# Mutating an antibody Fv against a Vibrio HTH psq-type protein

The target is an HTH psq-type domain-containing protein from Vibrio, possibly just one domain of it: MLQKRTSGRPASDDKTIFAVYDQAKTYTNVSVAKQNGISLSTVSRFKRIVKNDPDRFQEYMTKEEYAVLKYKKDIKGK

The starting Fv, with its heavy (H:) and light (L:) chains each numbered sequentially: VH: QVQLVQSGSEVKKPGASVTVSCKASGYTFDDYSMHWVRQAPGQGLEWIGWIIFLIDKTNYGQKFEDRVSMTRETSISTAYMELRSLRSDDTAVYYCLTGDYLTNLGFDYWGQGTLVTVSS VL: DIQMTQSPSTLSASVGDRVTITCRASQTREEFIAWYQQKPGKAPNILIYKASNRQNGVPARFSGGGSGTEFTLTISGLQPDDFATYYCQQDFYDTDTFGQGTKVEIK

Structure prediction before any mutation:
């Protein structure tokens, strides 16, 4: 298997970002960070990324979750 | 701890409307959505729609869009589903159900079901 | 809309058997697949969410699997309490759909 390694390897794809966000719904940020081998600040950043851009992550959500996050984002954007 | 108790069975004539109620106990409105599903005798489950009370938003299945309304009365923790212009093939057990949409863990809580019979 | 096809429609089995129920969808993702058990005269109960996660209180003999367009529910060591009808369900994009059901009966 050949993998191109770059210093700028995308920090995380959308699936990974969403998985961290999803775990953080039920586990503490510290636990999620430990389980995924990432920093606490990265967990916090990933949670913000999903909440601030629900359209980007729509394919990983139920219709209900998307509707609520989109509504909350649209209210804040006003 | 959430419990969903539905209204009793109904017998209706074609062309009438029916409203099924679903009273929640142990319910926190911010944590849950309400779905409605039906099951005709000897048949499988059919999704009708959902309502999210927090944001006052509904989503109905295409088959039902022009005949169904979903509402609630917050003060008595009760949801309602109205189905209009009834036909004989609307005969089914109707279920209310909910899950924690925040965690997306599927449909954890189901009402006991309400039989609606549509006959001439 | 998305079509969900379960197979088999009916399955005859004995206590202790390993049984597998298959659900195929024209378009879905594993994050949106759930499995339910229903006994006559009762509302369904969730068994599996997100294709492979067992709900609290569900016996370990129930497991979910699959990916892409094909998902499975497996019961390893069928018990008398497991004779019921099973439904897969998906919640992909703007549609919710259930499979037509699989009735598991005593041989």

Every structure and outcome here is computed rather than measured, so all statements about binding are predictions.

Mutant 1. L:R29Y, in CDR-L1, makes the Fv less likely to bind, by the model. The mutation trades a flexible, positively charged arginine for a neutral aromatic ring. Neither the starting design nor the mutant settles into a reliable position on the target, so there are no contacts to explain the drop. The starting design remains the template, the best design so far and the one the next mutant is made from.

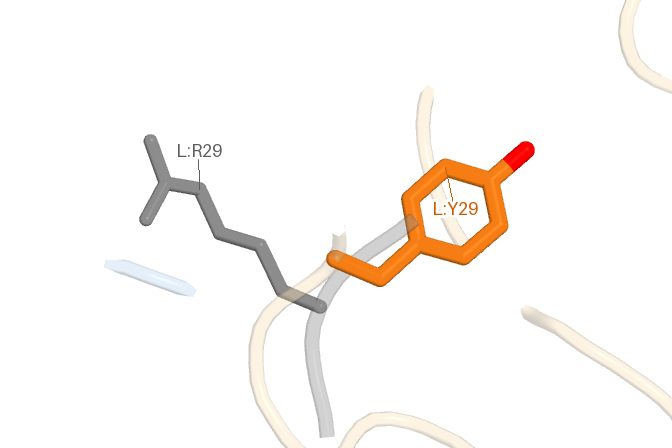
L:R29Y with the old binder laid onto the new pose, the old side chain in gray and the new one in orange; target residues, blue in these close-ups, are too distant to appear here. Each close-up shows one of several predicted models, with close polar atoms joined by dashes; the description keeps to bonds found in a majority of the models.

Mutant 2. L:D94T, in CDR-L3, leaves the predicted chance of binding about where it was. Threonine removes a negative charge while keeping the position small and polar. The model still cannot place the Fv with confidence, and the mutation is set aside.

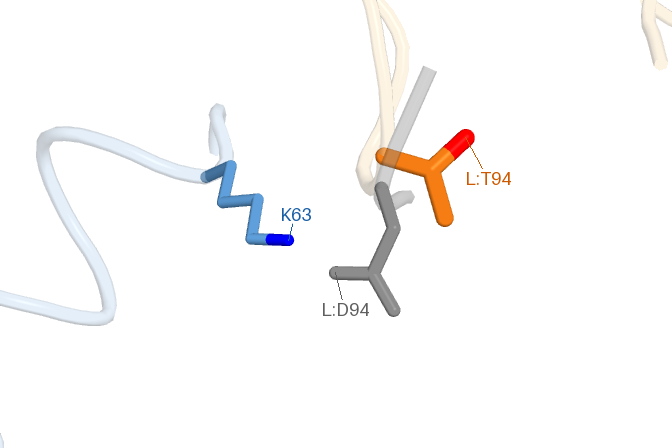
L:D94T, shown with the target's K63.

Mutant 3. With L:R29N, the model finds binding less likely. Asparagine can form hydrogen bonds, but it lacks arginine's reach and charge. The pose is uncertain before and after, so no particular lost contact can be blamed. The template is unchanged.

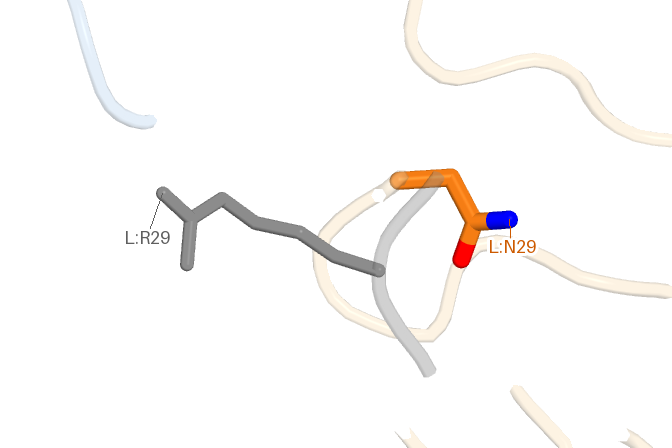
L:R29N with the old binder laid onto the new pose and no target residue near enough to draw.

Mutant 4. H:H35Y, in CDR-H1, is about as likely to bind as the template, by the model. Where the histidine had no dependable placement, the tyrosine lies against the target's K63 and hydrogen bonds to its E64. That is sensible chemistry for a ring tipped with a hydroxyl, but plausible contacts do not add up to a better design here, and the histidine stays.

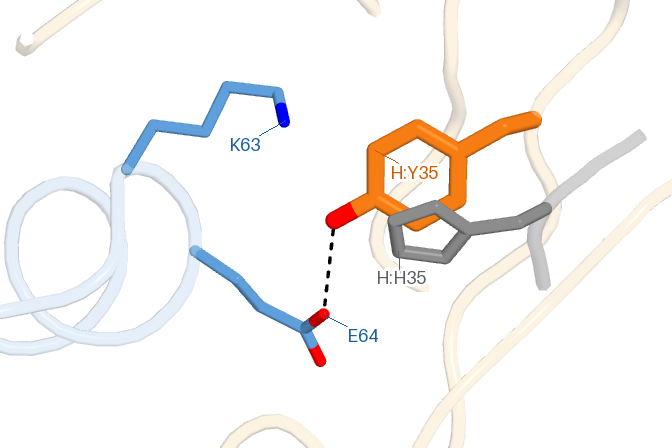
H:H35Y beside K63 and E64 of the target.

Mutant 5. L:R29L lowers the modelled likelihood of binding, again without a trustworthy pose on either side of the comparison. Aromatic, polar and aliphatic replacements have now all fared worse than arginine in this CDR-L1 position. Each removes the positive charge, which suggests that the charge, or the long side chain carrying it, is useful. The template keeps L:R29.

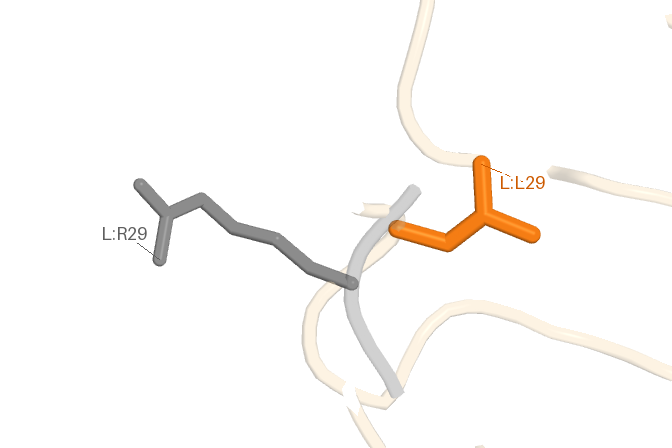
L:R29L with the old binder laid onto the new pose; no target residue lies within drawing range.

Mutant 6. H:G99R+H:L102F, both in CDR-H3, gives an Fv that is more likely to bind, by the model. The template had no well-defined pose, whereas here H:R99 forms a salt bridge with the target's E64. H:F102 rests against the target's K25 and also makes a backbone hydrogen bond to it. Arginine complements an acidic side chain, and a flat ring suits the long hydrocarbon stem of a lysine. Either could help seat the loop, but the mutations arrive together and share the credit. This mutant becomes the template.

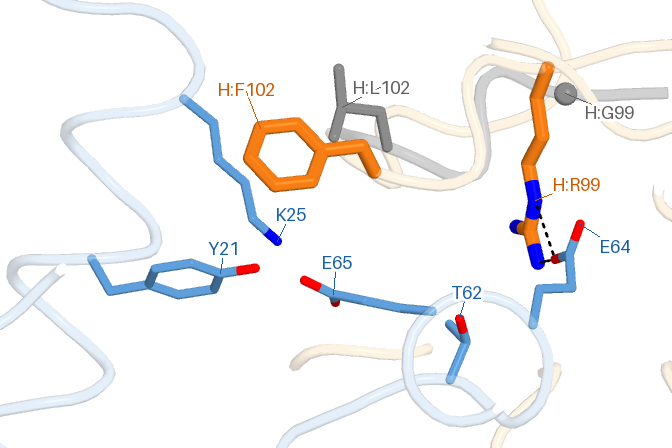
H:G99R+H:L102F among the target's Y21, K25, T62, E64 and E65.

Mutant 7. H:D30T makes no real difference to how likely the model considers binding. Neither aspartate nor threonine at this CDR-H1 position keeps up a contact with the target, so the lost charge probably had little to act on. The template retains H:D30.

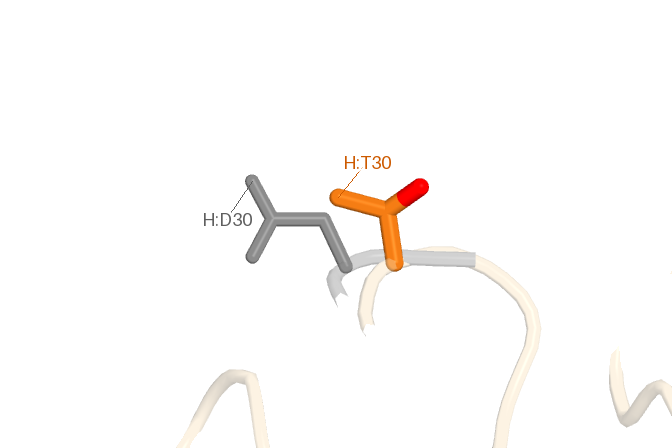
H:D30T, with no target residue close enough to show.

Mutant 8. L:I33L+L:F92Y comes out level with the template in predicted likelihood of binding. L:33, in CDR-L1, stays clear of the target with either side chain. In CDR-L3, L:F92 only grazes the target's E59, and the tyrosine has no lasting contact at all. Elsewhere, L:R29 gains a hydrogen bond to the backbone of the target's M61 and L:Y93 settles against E59, while H:I52 leaves the target's V68 and H:N104 leaves its T62. The gains and losses may simply cancel. Neither mutation is kept.

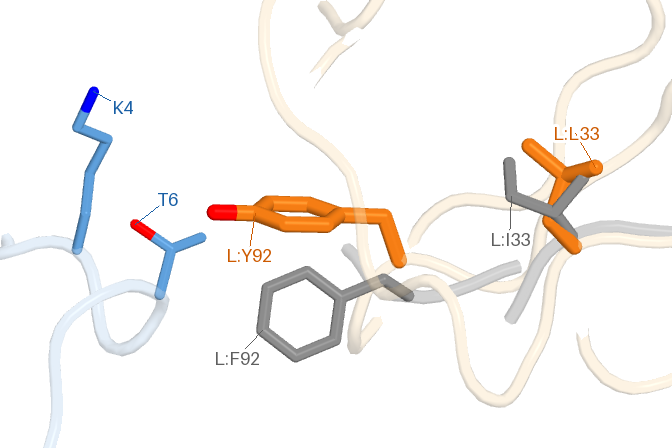
L:I33L+L:F92Y with the old binder laid onto the new pose, shown with the target's K4 and T6.

Mutant 9. H:I52V, in CDR-H2, raises the likelihood of binding, by the model. Isoleucine touches both E64 and V68 on a target helix, while valine, one carbon smaller, keeps only E64. In exchange, H:Y101 comes to lie against the target's E65, and L:Y93 against its Q58 and E59. One reading is that a little less bulk lets the other loops fit more closely, so a residue can give up a contact and still improve the whole. H:V52 joins the template.

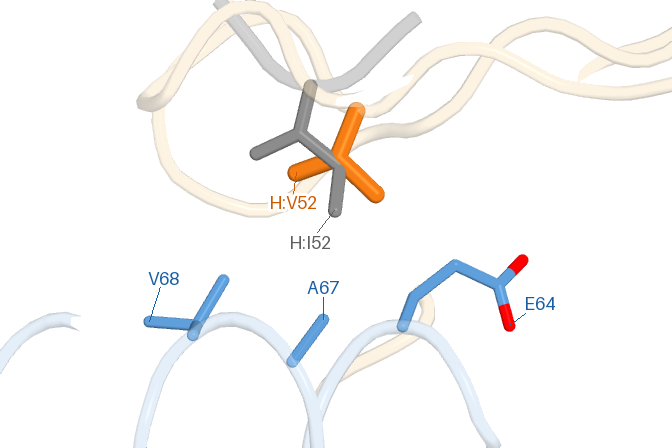
H:I52V next to the target's E64, A67 and V68.

Mutant 10. After H:R99H, the Fv is predicted to be neither more nor less likely to bind. The arginine leans on the target's T62 and pairs with its E64, but it also brings a positive charge close to the target's K63. The shorter, mostly neutral histidine merely brushes T62 and E64. Shedding an attraction and a repulsion together may explain the tie, and it suggests that this salt bridge is dispensable. The template keeps the arginine.

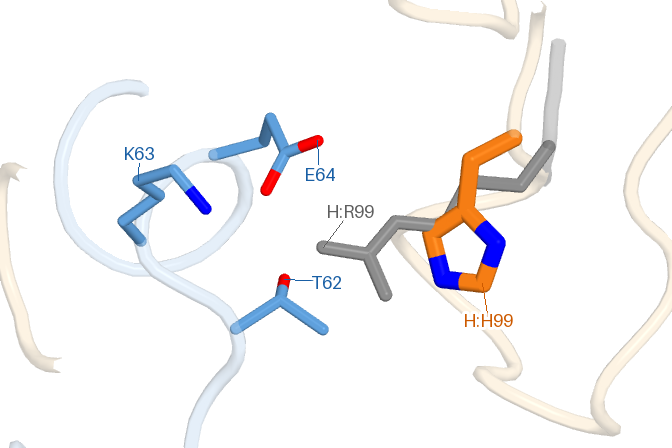
H:R99H with the target's T62, K63 and E64.

Mutant 11. The model rates L:T95P, in CDR-L3, as more likely to bind. Threonine has only a glancing contact with the target's K63, and proline has no regular contact of its own. Its neighbor L:D94, however, gains a salt bridge to K63, while H:R99 loses its bridge to E64 and L:Y93 moves off the target's Q58 and E59. Proline restricts the backbone and is common at this spot in kappa light chains, so the benefit plausibly comes from the shape of the loop. The mutation is carried into the template.

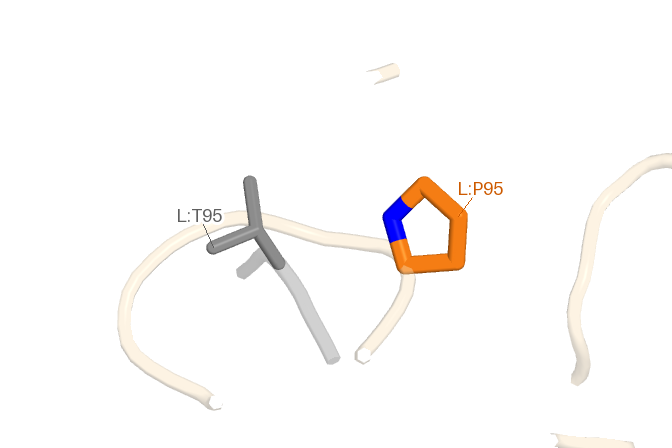
L:T95P, too far from the target for any of its residues to be drawn.

Mutant 12. L:Y93K leaves the modelled odds of binding essentially unchanged. Tyrosine and lysine alike only skim the target's K63 from this CDR-L3 position, perhaps too lightly for the like charges to matter. Meanwhile L:R29 exchanges its salt bridge with the target's E59 for a hydrogen bond to that residue's backbone, and lies along E59 and Y60. The arginine seems to have more than one workable way of engaging this patch. L:Y93 stays.

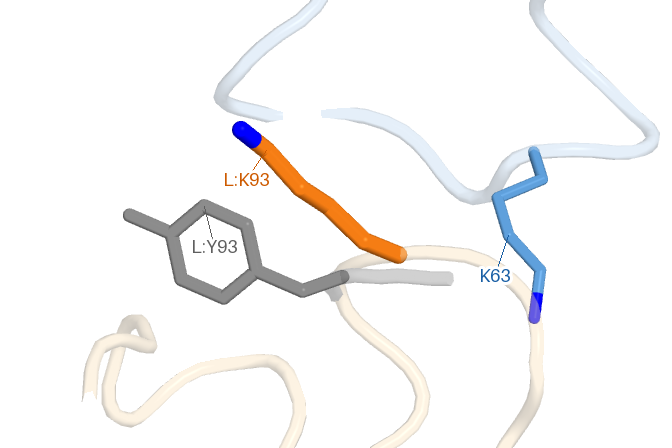
L:Y93K near the target's K63.

Mutant 13. H:F53P+L:D94N is more likely to bind than the template, by the model. H:53, in CDR-H2, makes no sustained target contact as either phenylalanine or proline. L:D94 sits against the target's K63 and forms a salt bridge with it, whereas asparagine hardly reaches it. The contacts therefore do not explain the gain. Proline may steady CDR-H2, or CDR-L3 may do better with one less negative charge, but the two effects cannot be separated. Both mutations enter the template.

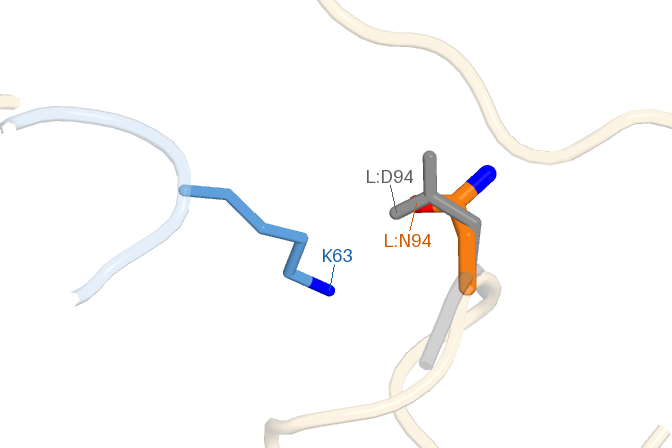
L:D94N and the target's K63.

Mutant 14. H:L54E+L:N94T leaves the Fv less likely to bind in the model's estimate. In CDR-H2, a leucine that stood apart from the target becomes a glutamate paired with the target's K72. In CDR-L3, threonine makes fuller contact with the target's K63 than asparagine did. Both look like gains, so the contacts offer no clear reason for the decline. An exposed salt bridge often does little more than repay the cost of shedding water, but either mutation could be responsible. The template stands.

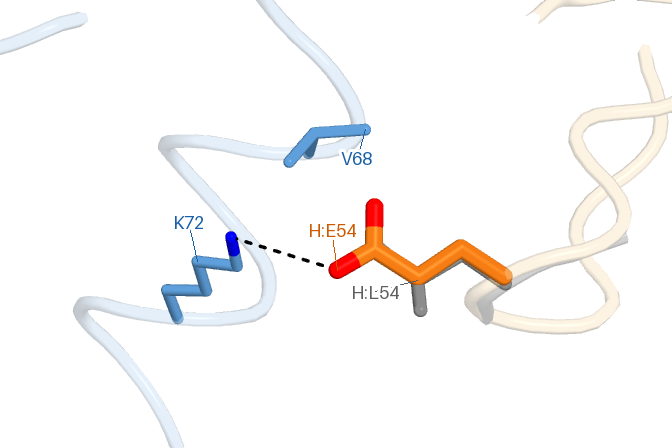
H:L54E alongside V68 and K72 of the target.

Mutant 15. H:S33Y+H:Y101H is far less likely to bind, by the model. In the template, H:S33 of CDR-H1 nestles against the target's E64 and hydrogen bonds to it. H:Y101 of CDR-H3 makes a backbone hydrogen bond to the target's T62 and lies across its E64, E65 and V68. The mutant no longer docks in any dependable way. Tyrosine may be too large for the serine's place, and histidine may cover the helix poorly, though this pair cannot show which matters more. Both mutations are dropped.

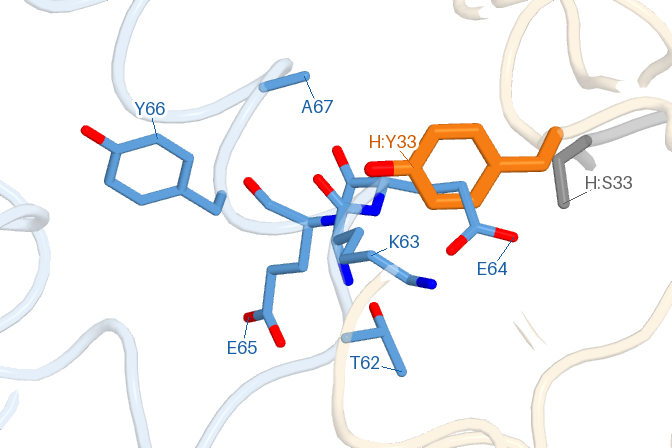
H:S33Y with the mutant laid onto the template's pose, shown with the target's T62, K63, E64, E65, Y66 and A67.

Mutant 16. Predicted binding becomes less likely with H:W50T+H:N104H. The broad tryptophan in CDR-H2 spans the target's K63 and E64, while threonine reaches only E64. H:104, in CDR-H3, rests on the target's T62 with either side chain. H:T103 gains contact with the target's T26 and L:R29 hydrogen bonds to the backbone of its E59, but H:S33 and H:H35 both lose their hydrogen bonds to E64. The tryptophan may help hold that glutamate in position, although a contribution from H:N104H cannot be excluded. The template is retained.

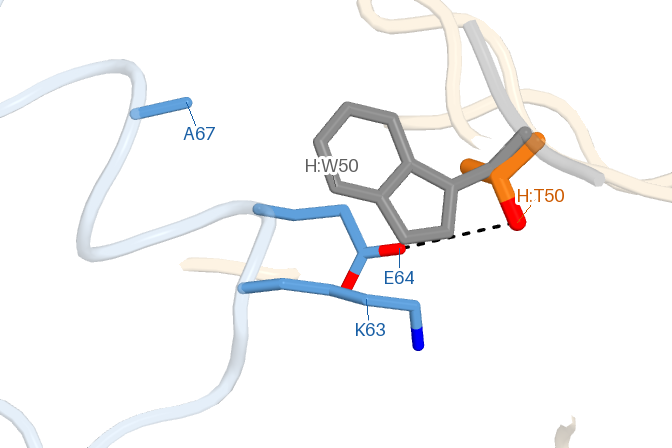
H:W50T facing the target's K63, E64 and A67.

Mutant 17. H:H35S+H:L105Y makes binding much less likely, by the model. H:H35 hydrogen bonds to the target's E64, which the shorter serine scarcely reaches. In CDR-H3, leucine just grazes the target's T26, while tyrosine presses against it and adds a hydrogen bond. H:F102 shifts from the side of the target's K25 to its V68, and salt bridges appear from H:R99 to the target's E64 and from L:K50 to its D22. These new contacts do not rescue the design. Weaker hydrogen bonding to E64, a displaced CDR-H3, or both may account for the fall, and neither mutation is kept.

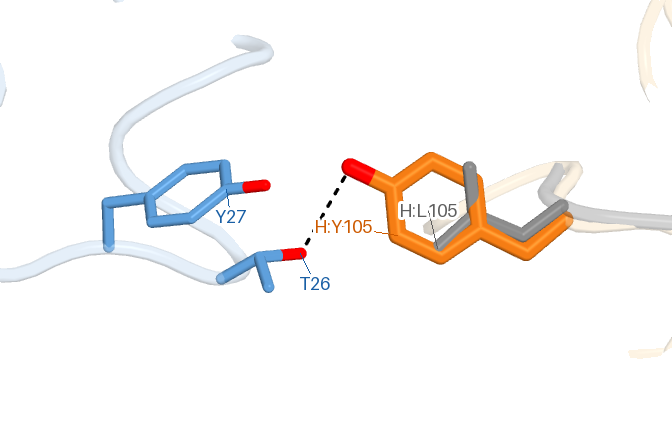
H:L105Y with the target's T26 and Y27.

The best design overall is mutant 13, which carries H:I52V+H:F53P+H:G99R+H:L102F+L:D94N+L:T95P. By the model it is far more likely to bind than the starting Fv, though its predicted interface is only moderately confident.

Its sequence: VH: QVQLVQSGSEVKKPGASVTVSCKASGYTFDDYSMHWVRQAPGQGLEWIGWIVPLIDKTNYGQKFEDRVSMTRETSISTAYMELRSLRSDDTAVYYCLTRDYFTNLGFDYWGQGTLVTVSS VL: DIQMTQSPSTLSASVGDRVTITCRASQTREEFIAWYQQKPGKAPNILIYKASNRQNGVPARFSGGGSGTEFTLTISGLQPDDFATYYCQQDFYNPDTFGQGTKVEIK

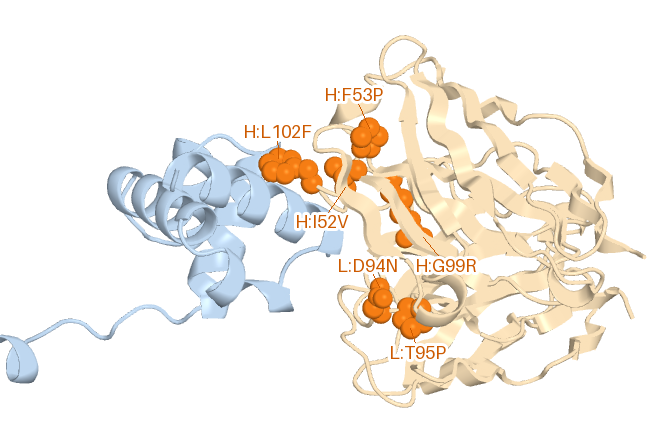
The whole final complex, with the target in pale blue, the binder in pale orange and the side chains that differ from the start as orange spheres.

The predictions favor a binder centered on the target's M61–T62 loop and the helix that follows. The target's E64 is best served by hydrogen bond donors, a small one at H:S33 and a longer one at H:H35, with H:W50 and the compact H:V52 enclosing it. Rings and hydrophobic side chains cover the surrounding surface: H:Y101 lies over the target's E64, E65 and V68, H:F102 over K25 and E65, H:I55 over A67, V68 and Y71, and L:F32 over M61 and T62. H:Y101 and H:F102 add backbone hydrogen bonds to T62 and K25, respectively, and H:N104 also rests on T62.

The light chain supplies the matching charges. L:D91 and L:D96 pair with the target's K63, while L:R29 pairs with its E59, which L:F92 also touches. The model favors proline at L:95, and H:P53 together with L:N94, even though these residues have little or no direct contact with the target.

The predictions argue against replacing L:R29 with a neutral residue and against disturbing the group around E64, since the paired mutations involving H:S33, H:H35, H:W50 or H:Y101 all fare worse. They also give little reason to pursue extra salt bridges for their own sake. On this target, designs can gain one and decline, or lose one and improve.